# Shaping a nanobody against a BEACH-type PH domain

Our starting design is a 117-residue nanobody that sits against the BEACH-type PH domain of mouse lysosomal-trafficking regulator.

Target sequence: AASESIRVNRRCISVAPSRETAGELLLGKCGMYFVEDNASDAVESSSLQGELEPASFSWTYEEIKEVHRRWWQLRDNAVEIFLTNGRTLLLAFDNNKVRDDVYQSIL

Starting nanobody: EVQLVESGGGLVQPGRSLTLSCAASGFTFSTLFSGWYRQAPGKQRELVAAIIGDTTLYADSVKGRFTISRDNAKNSIYLQMNSLRPEDTALYYCAAPGSGYYSYRYWGQGTQVTVSS

The predicted pose of the binder on its target:
């Protein structure tokens, strides 16, 4: 089992084409982790089971190709992360100050 | 209905140890996020330790001194706290996943840890 220190943790929303998932972004020394608040909510709020897109995921800093500040729903509060494998992640935070702190922590 | 009951807190001298326990009902500690947070008076609540699957995560301030563990048979998580310092004084909460969109995690009422001479 792996163990590492958490440098930063912040609440955010993971924005995907099919759904928005509330959770917490955890920044470790080697990896980053998005932990969904409630996996059962995807099942409960969907007419079909929500098993196709897992809502909790992780990646290493080395897997990041680009990081950009973004607007989401007319708020300047998001970060878009492009991974080396072609995946992208859009994370929205409470406000631009929290977002900027996360952005700087990732760089 | 999710219920979380923390226990094991107390008043201890610096350098001593405590073990905190959190028993859950209405929720199963599993591969989902499970963790311990703490909040000192006048400060924001901070993550202390977490289990995500087989990975354990610790705040820098406690790594090497604190150990989180999970007992699936008892549906409980634990926080072993060694080499306690006055700055560890806080109300300690365990956390479980919440329900509904944008809901925060469920929290217990907390167990107080006070480290002082």
């Amino acid at each position: 089992a792996a163990s590492e220190s958490i440098r930063v943790n912040r609440r955010c929303i993971s924005v995907a084409p099919s759904r928005e998932t509330a959770g917490e972004l955890l920044l470790g020394k080697c990896g980053m982790y998005f932990v969904e608040d409630n996996a059962s909510d995807a099942v409960e709020s969907s007419s079909l089971q929500g098993e196709l897109e897992p809502a909790s995921f992780s990646w290493t800093y080395e897997e990041i190709k680009e990081v950009h500040r973004r607007w989401w729903q007319l708020r300047d509060n998001a970060v878009e992360i492009f991974l080396t494998n072609g995946r992208t992640l859009l994370l929205a935070f409470d406000n631009n100050k929290v977002r900027d702190d996360v952005y700087q922590s990732i760089l | 209905e999710v219920q979380l009951v923390e226990s094991g807190g107390g008043l201890v001298q610096p350098g001593r140890s405590l073990t905190l326990s959190c028993a859950a009902s209405g929720f199963t500690f599993s591969t989902l996020f499970s963790g311990w947070y703490r909040q000192a008076p006048g400060k924001q609540r901070e993550l202390v330790a977490a289990i995500i699957g087989d990975t354990t995560l610790y705040a820098d301030s406690v790594k090497g001194r604190f150990t989180i563990s999970r007992d699936n048979a008892k549906n409980s998580i634990y926080l072993q706290m060694n080499s306690l310092r006055p700055e560890d004084t806080a109300l300690y909460y365990c956390a479980a996943p919440g329900s509904g969109y944008y809901s925060y995690r469920y929290w217990g009422q907390g167990t107080q840890v006070t480290v002082s001479s």

Numbering runs sequentially along each chain, with no antibody scheme, and residues belong to the binder unless marked as the target's.

In CDR2, Thr56 and Tyr58 pair their backbones with the target strand running from Ala2 to Ile6. Leu57 rests against target Glu4, Ile6 and Tyr33, while Phe33 and Ile52 meet target Val35. In CDR3, Gly98 makes a backbone hydrogen bond with target Asp37, and Arg105 forms salt bridges with target Glu24 and Asp37.

All structures and binding changes here are computed predictions, not measurements. Each candidate is built from, and compared with, the best design so far, called the template.

## Candidate 1

Q: Does p.Gly98Tyr in CDR3 help or hurt predicted binding?

A: It hurts badly, so the template stays. Gly98 bonds backbone to backbone with target Asp37, whereas the variant cannot be placed reliably. Glycine may provide a bend or a close approach that bulky tyrosine cannot.

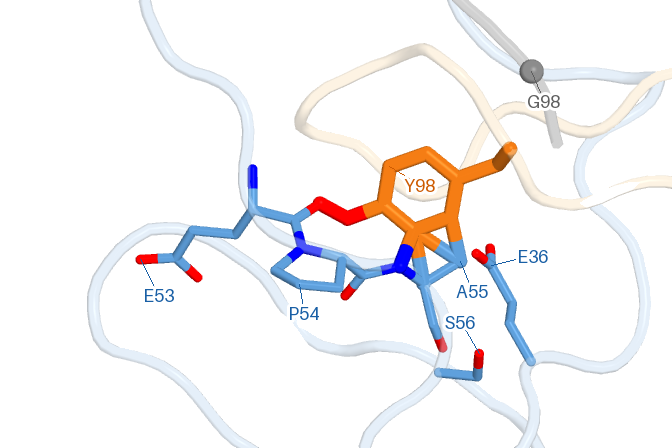
The p.Gly98Tyr site near target Glu36, Pro54 and Ala55, with the old binder overlaid on the new pose, the old residue gray, the new one orange and target residues blue. These views use one predicted model apiece and draw its polar contacts as dashes; some don't hold up in repeat predictions, and the text doesn't count them.

## Candidate 2

Q: Is the p.Arg105Asn variant predicted to bind more strongly than the template?

A: No, about equally, and it is not kept. Asparagine gives up the salt bridges to target Glu24 and Asp37, but also removes a positive charge near target Arg11. The pose shifts, bringing Phe27 and Thr28 to target Asn38, so gains may offset losses.

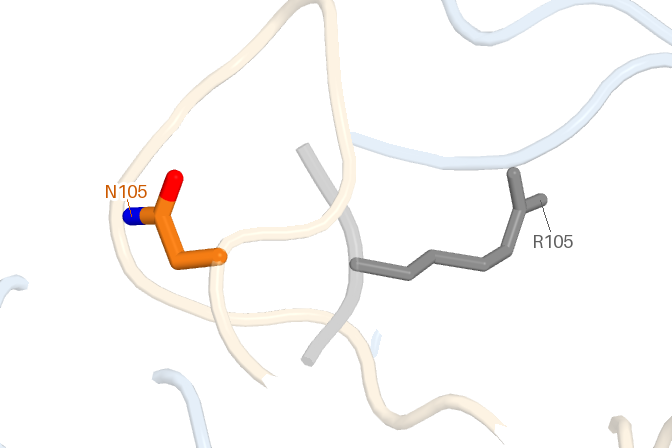
Overlay of p.Arg105Asn in the new pose, with no target residue near enough to draw.

## Candidate 3

Q: Assume p.Thr56Ile and p.Tyr104Ile are introduced. Is binding predicted to drop?

A: Yes, probably, and the template stands. Thr56 hydrogen-bonds to target Ser3, while Tyr104 only grazes target Arg11 and Asp37. Isoleucine lacks threonine's hydroxyl, but with an uncertain pose and paired substitutions we cannot assign a cause.

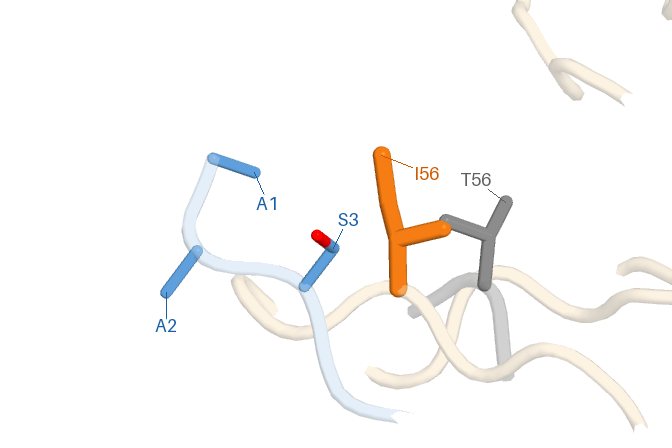
The p.Thr56Ile site beside target Ala1, Ala2 and Ser3.

## Candidate 4

Q: Would a variant with p.Leu57Tyr and p.Pro97Arg outcompete the template for the target?

A: No, it is predicted to lose heavily and is dropped. Leu57 fits against target Glu4, Ile6 and Tyr33, and Pro97 brushes target Asp37 and Asn38. No dependable pose emerges for the variant. Tyrosine may crowd the leucine site, or losing proline may loosen CDR3.

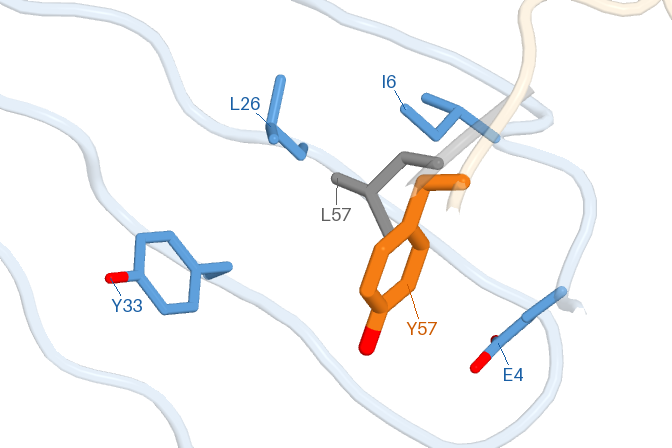
The p.Leu57Tyr site among target Glu4, Ile6, Leu26 and Tyr33.

## Candidate 5

Q: Do p.Phe29Ile, p.Thr31Asn and p.Thr56Leu help or hurt predicted binding?

A: Neither, so the template is unchanged. Positions 29 and 31 make no lasting target contact before or after. Leu56 trades the hydrogen bond to target Ser3 for packing, yet preserves the backbone bonds to target Ala2 and Glu4. That pairing may matter more than the hydroxyl.

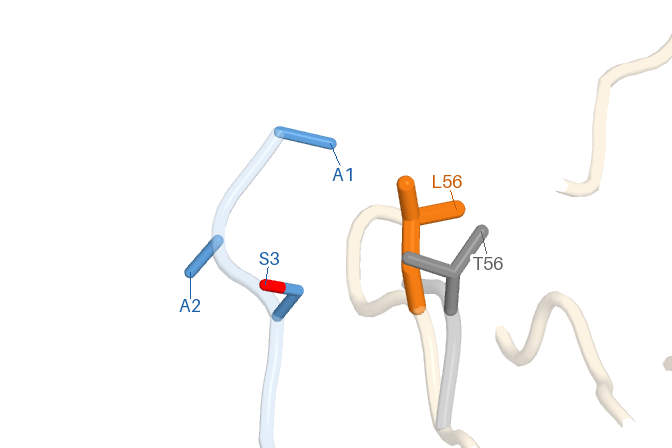
The p.Thr56Leu site beside target Ala1, Ala2 and Ser3.

## Candidate 6

Q: Do p.Leu32Tyr and p.Tyr102Leu make a stronger predicted binder than the template?

A: No, a weaker one, and neither is kept. Leu32 skims target Glu36 and Ala39, and Tyr102 hydrogen-bonds to target Glu20. Added bulk at 32 or lost polarity at 102 could be responsible, but the new pose is too uncertain to tell.

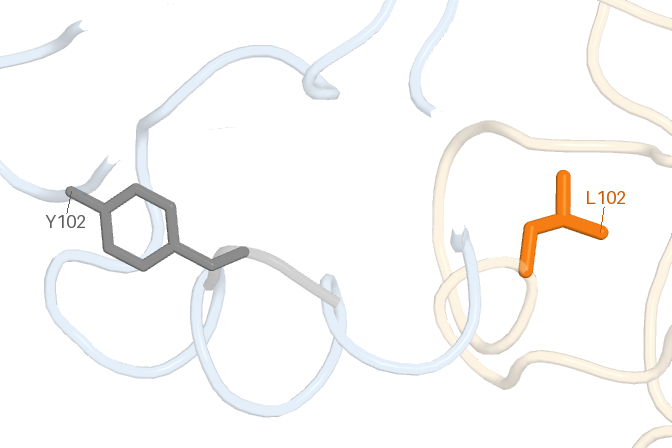
Overlay of p.Tyr102Leu in the new pose, with no target residue within drawing range.

## Candidate 7

Q: Suppose we introduce p.Asp54Trp and p.Leu57Phe. Is binding predicted to drop?

A: Yes, steeply, so the template holds. Asp54 hardly reaches target Ala1 and Ala2, whereas Leu57 nestles against target Ile6 and Tyr33. The variant has no trustworthy pose. Another setback with a ring at 57 suggests limited room, although tryptophan could also be to blame.

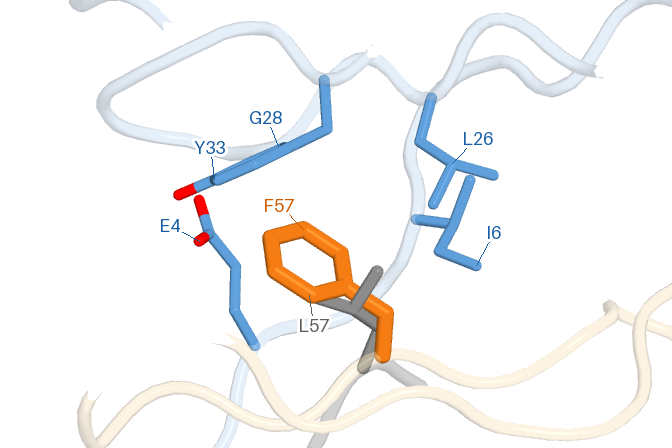
The p.Leu57Phe site among target Glu4, Ile6, Leu26 and Tyr33.

## Candidate 8

Q: Would combining p.Phe33Tyr, p.Ile52Trp and p.Thr55Gln let the variant outcompete the template?

A: No, it is expected to lose by a wide margin and is discarded. In the template, Phe33 and Ile52 cover target Val35, and Thr55 touches target Ala2. All the replacements are larger and might overfill this surface, but there is no reliable pose to confirm it.

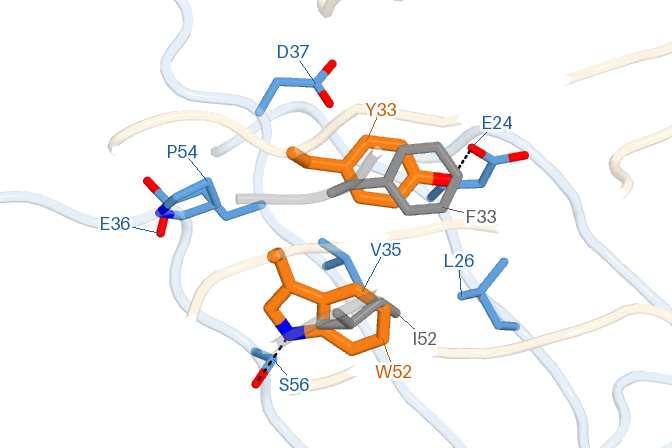
The p.Ile52Trp and p.Phe33Tyr sites near target Leu26, Val35 and Glu36.

## Candidate 9

Q: Do p.Leu32Asp and p.Tyr104Ser help or hurt predicted binding?

A: They help greatly, and this becomes the template. Where leucine made only glancing contact, Asp32 lies against target Pro54 and Ala55 and hydrogen-bonds to the target's Ala55 backbone and Ser56. A short carboxylate plausibly suits these hydrogen-bond donors. Ser104, like the tyrosine before it, scarcely meets the target, but removing that ring may matter too, so the credit belongs to the pair.

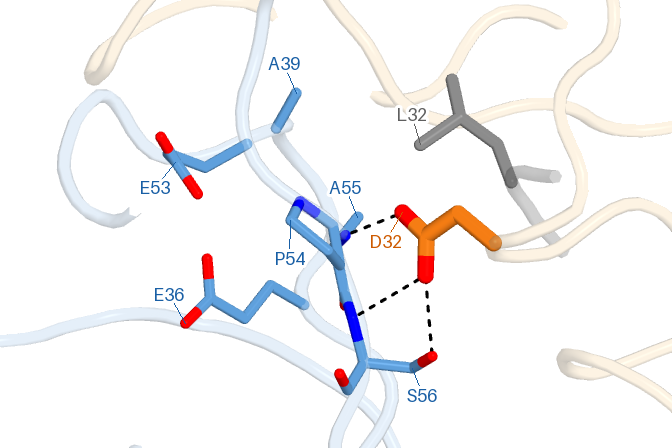
The p.Leu32Asp site beside target Pro54, Ala55 and Ser56.

## Candidate 10

Q: Is a variant with p.Phe33Tyr and p.Pro97Arg a stronger predicted binder than this template?

A: No, weaker, and it is set aside. Tyr33 still meets target Val35. Arg97 keeps proline's contact with target Ala55, but leaves target Asn38 and bonds to the backbone of target Glu36. Meanwhile Gly98 and Gly100 lose backbone bonds along target Asp37 to Ala39, which may be the real cost.

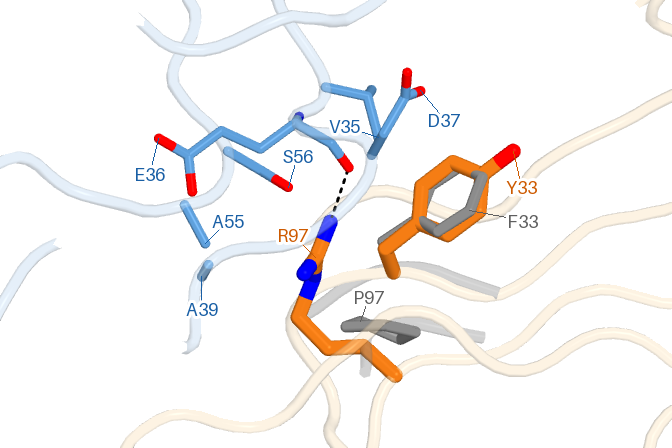
Overlay of p.Pro97Arg and p.Phe33Tyr in the new pose, near target Val35, Glu36 and Ala55.

## Candidate 11

Q: Assume p.Thr31Asn is introduced alone. Is binding predicted to drop?

A: No, it is predicted to rise slightly, and Asn31 joins the template. Neither side chain holds a target contact from this CDR1 position. New backbone bonds appear in CDR3, linking Gly100, Tyr101 and Arg105 to target Ala39, Asn38 and Asp37 respectively, so the benefit is presumably indirect.

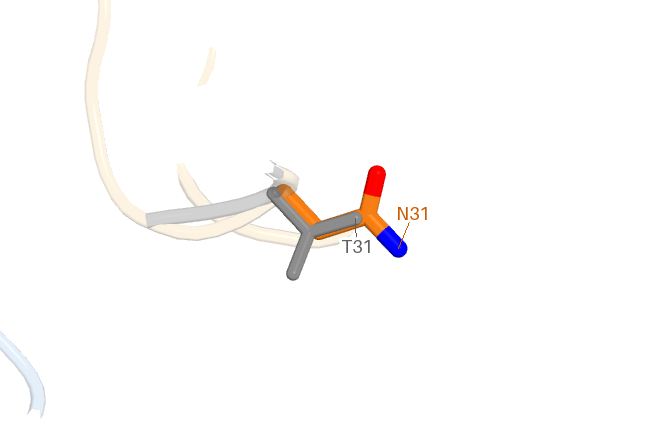
The p.Thr31Asn site, with no target residue close enough to show.

## Candidate 12

Q: Would a variant with p.Asp32Leu and p.Leu57Val outcompete the template?

A: Plausibly not; they are predicted to be evenly matched, and the template stays. Leu32 loses the hydrogen bonds to target Ala55 and Ser56. The smaller Val57 retains target Ile6 and Tyr33 but releases target Glu4. The contacts do not explain why this costs so little, which cautions against treating Asp32 as essential.

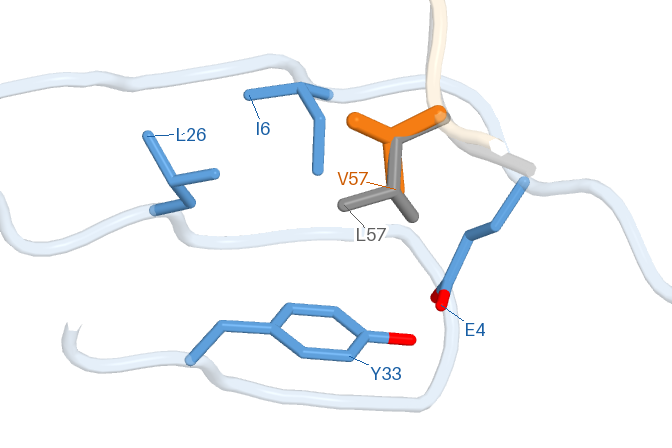
The p.Leu57Val site among target Glu4, Ile6, Leu26 and Tyr33.

## Candidate 13

Q: Do p.Thr56Pro and p.Tyr101Arg help or hurt predicted binding?

A: They hurt, and the pair is rejected. Proline, lacking both an amide hydrogen and a hydroxyl, loses the bonds to target Ala2 and Ser3. Arg101 stays against target Arg19, but bonds to the target backbone at Ser18 instead of Glu20. Either change could contribute.

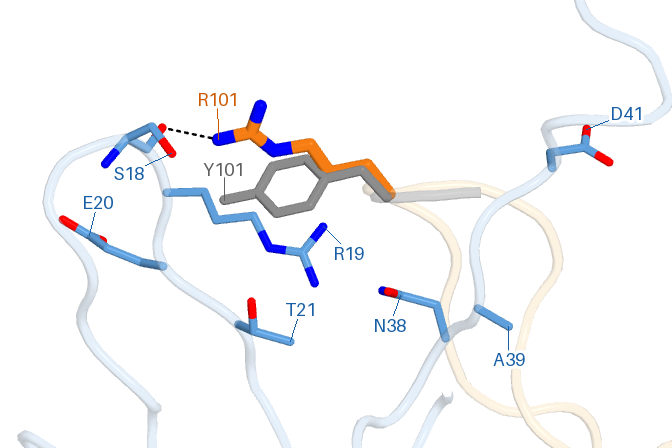
The p.Tyr101Arg site near target Ser18, Arg19, Glu20 and Asn38.

## Candidate 14

Q: Do p.Thr56Pro, p.Pro97Arg and p.Ser99Arg give a stronger predicted binder?

A: No, a weaker one, so the template remains. Pro56 loses the backbone bond to target Ala2, Arg97 exchanges target Asn38 for the backbone of target Glu36, and position 99 finds no stable partner either way. Asp32 also loses its bond to target Ala55. Small disturbances across the loops may add up.

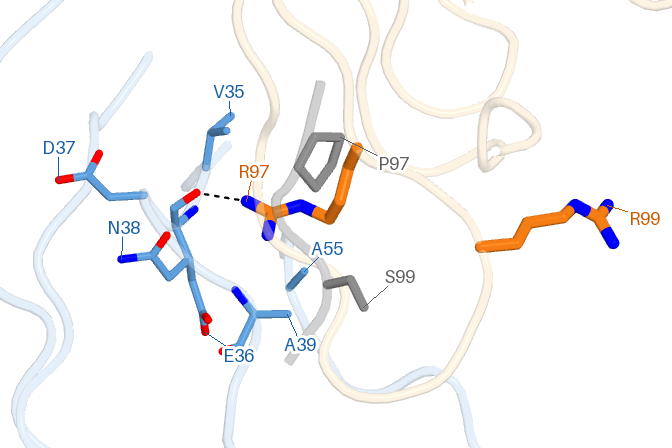
Overlay of p.Pro97Arg and p.Ser99Arg in the new pose, near target Glu36, Asn38 and Ala55.

## Candidate 15

Q: Suppose we introduce p.Ser99Arg, p.Tyr101Arg and p.Ser103Ala. Is binding predicted to drop?

A: No, it is predicted to rise, and all three enter the template. Arg99 reaches target Leu52, where serine had no partner. Arg101 gives up tyrosine's contacts with target Arg19 and Glu20, while positions 101 and 103 keep their backbone bonds to target Asn38. Extra positive charge may suit this acidic region, but no new salt bridge appears and no single substitution can claim the gain.

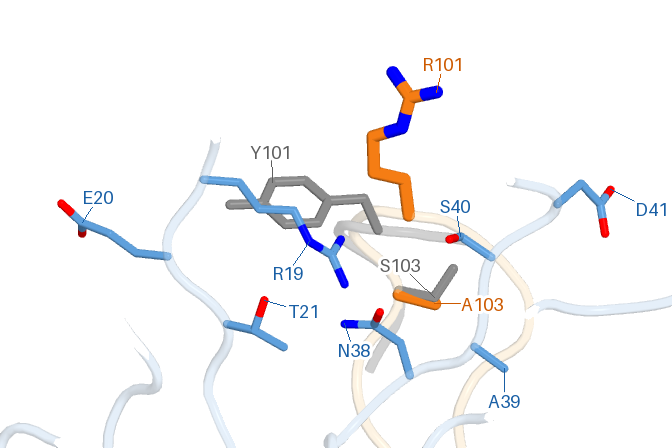
The p.Tyr101Arg and p.Ser103Ala sites near target Arg19, Glu20, Asn38 and Asp41.

## Candidate 16

Q: Would p.Thr56Pro alone let the variant outcompete this template?

A: Plausibly not; predicted binding is level, and threonine stays. Pro56 again forfeits hydrogen bonds to target Ala2 and Ser3, but touches that serine and remains paired with target Glu4. The tip of the strand pairing seems dispensable, at least in this background.

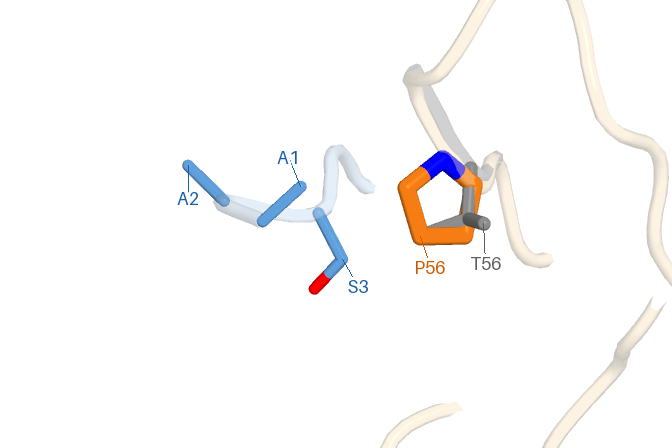
The p.Thr56Pro site beside target Ala1, Ala2 and Ser3.

## Candidate 17

Q: Do p.Asp32Phe and p.Phe33Tyr help or hurt predicted binding?

A: Neither, and they are not carried forward. Phe32 swaps aspartate's hydrogen bonds for nonpolar contact with target Ala39 and Leu52. Tyr33 keeps target Val35, adds target Ala55 and bonds to the backbone of target Glu36. The new contacts plausibly compensate for the old.

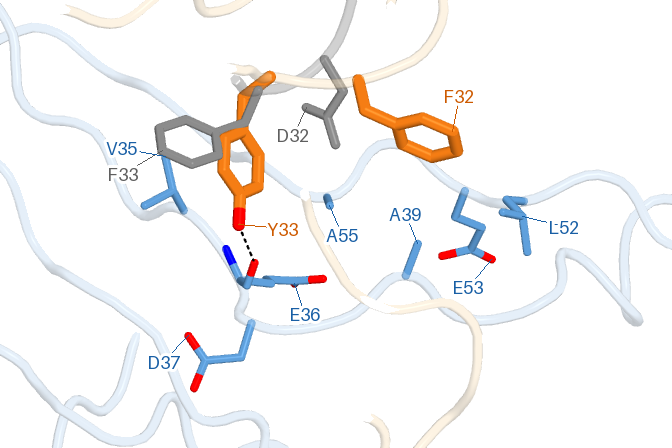
The p.Asp32Phe and p.Phe33Tyr sites near target Val35, Glu36, Ala39 and Leu52.

## Candidate 18

Q: Is the p.Pro97Arg variant predicted to bind more strongly than the template?

A: No, about equally, so proline stays. Pro97 lies against target Asn38 and Ala55, whereas Arg97 forms a salt bridge with target Glu36 and a hydrogen bond with target Ser56. The pose shifts, and Asp32 loses its bonds to the target backbone at Ala55 and Ser56, perhaps cancelling the gain.

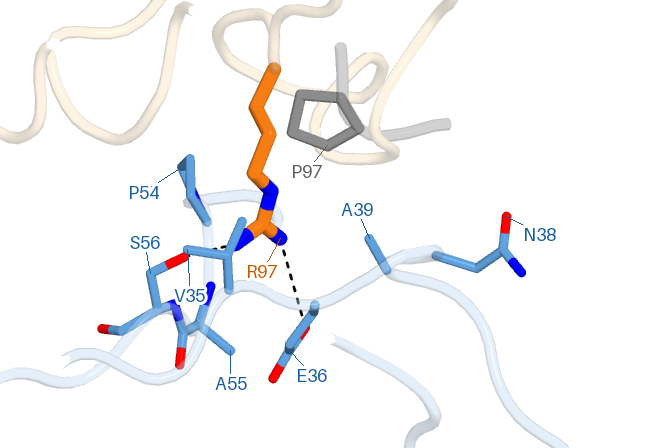
The p.Pro97Arg site near target Glu36, Pro54 and Ser56.

## What this target wants

The best design overall is candidate 15: EVQLVESGGGLVQPGRSLTLSCAASGFTFSNDFSGWYRQAPGKQRELVAAIIGDTTLYADSVKGRFTISRDNAKNSIYLQMNSLRPEDTALYYCAAPGRGRYASRYWGQGTQVTVSS

It carries p.Thr31Asn, p.Leu32Asp, p.Ser99Arg, p.Tyr101Arg, p.Ser103Ala and p.Tyr104Ser. It is predicted to bind far better than the starting design, with moderate confidence in the modelled interface.

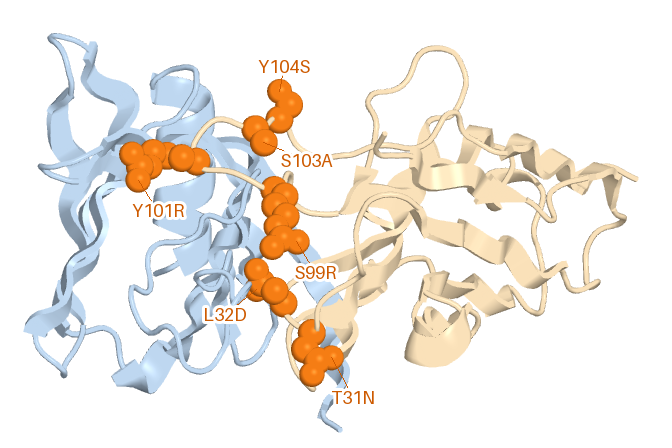
The final complex, with the target pale blue, the binder pale orange and side chains that differ from the start as orange spheres.

The predictions favor an interface built on backbone bonds: Thr56 and Tyr58 along the target's first strand, and CDR3, including Gly98 and Gly100, along target Asp37 to Ala39. Nonpolar Phe33, Ile52 and Leu57 cover target Val35, Tyr33 and Ile6. Position 57 appears to prefer an aliphatic side chain, while 56 is more forgiving.

Around this core, the predictions favor aspartate at 32 together with a small serine at 104, arginines at 99 and 101 together with alanine at 103, and, slightly, asparagine at 31. Position 32 also tolerates nonpolar residues in some combinations. Salt bridges alone are a poor guide, since losing them at 105 or gaining one at 97 leaves predicted binding level.

The predictions argue most directly against bulky tyrosine at 98. Aromatic rings at 57 and tryptophan at 52 also look risky, though they appear only alongside other substitutions. Arginine at 97 brings no predicted gain in any setting tried, a reminder to weigh each new contact against the bonds it displaces.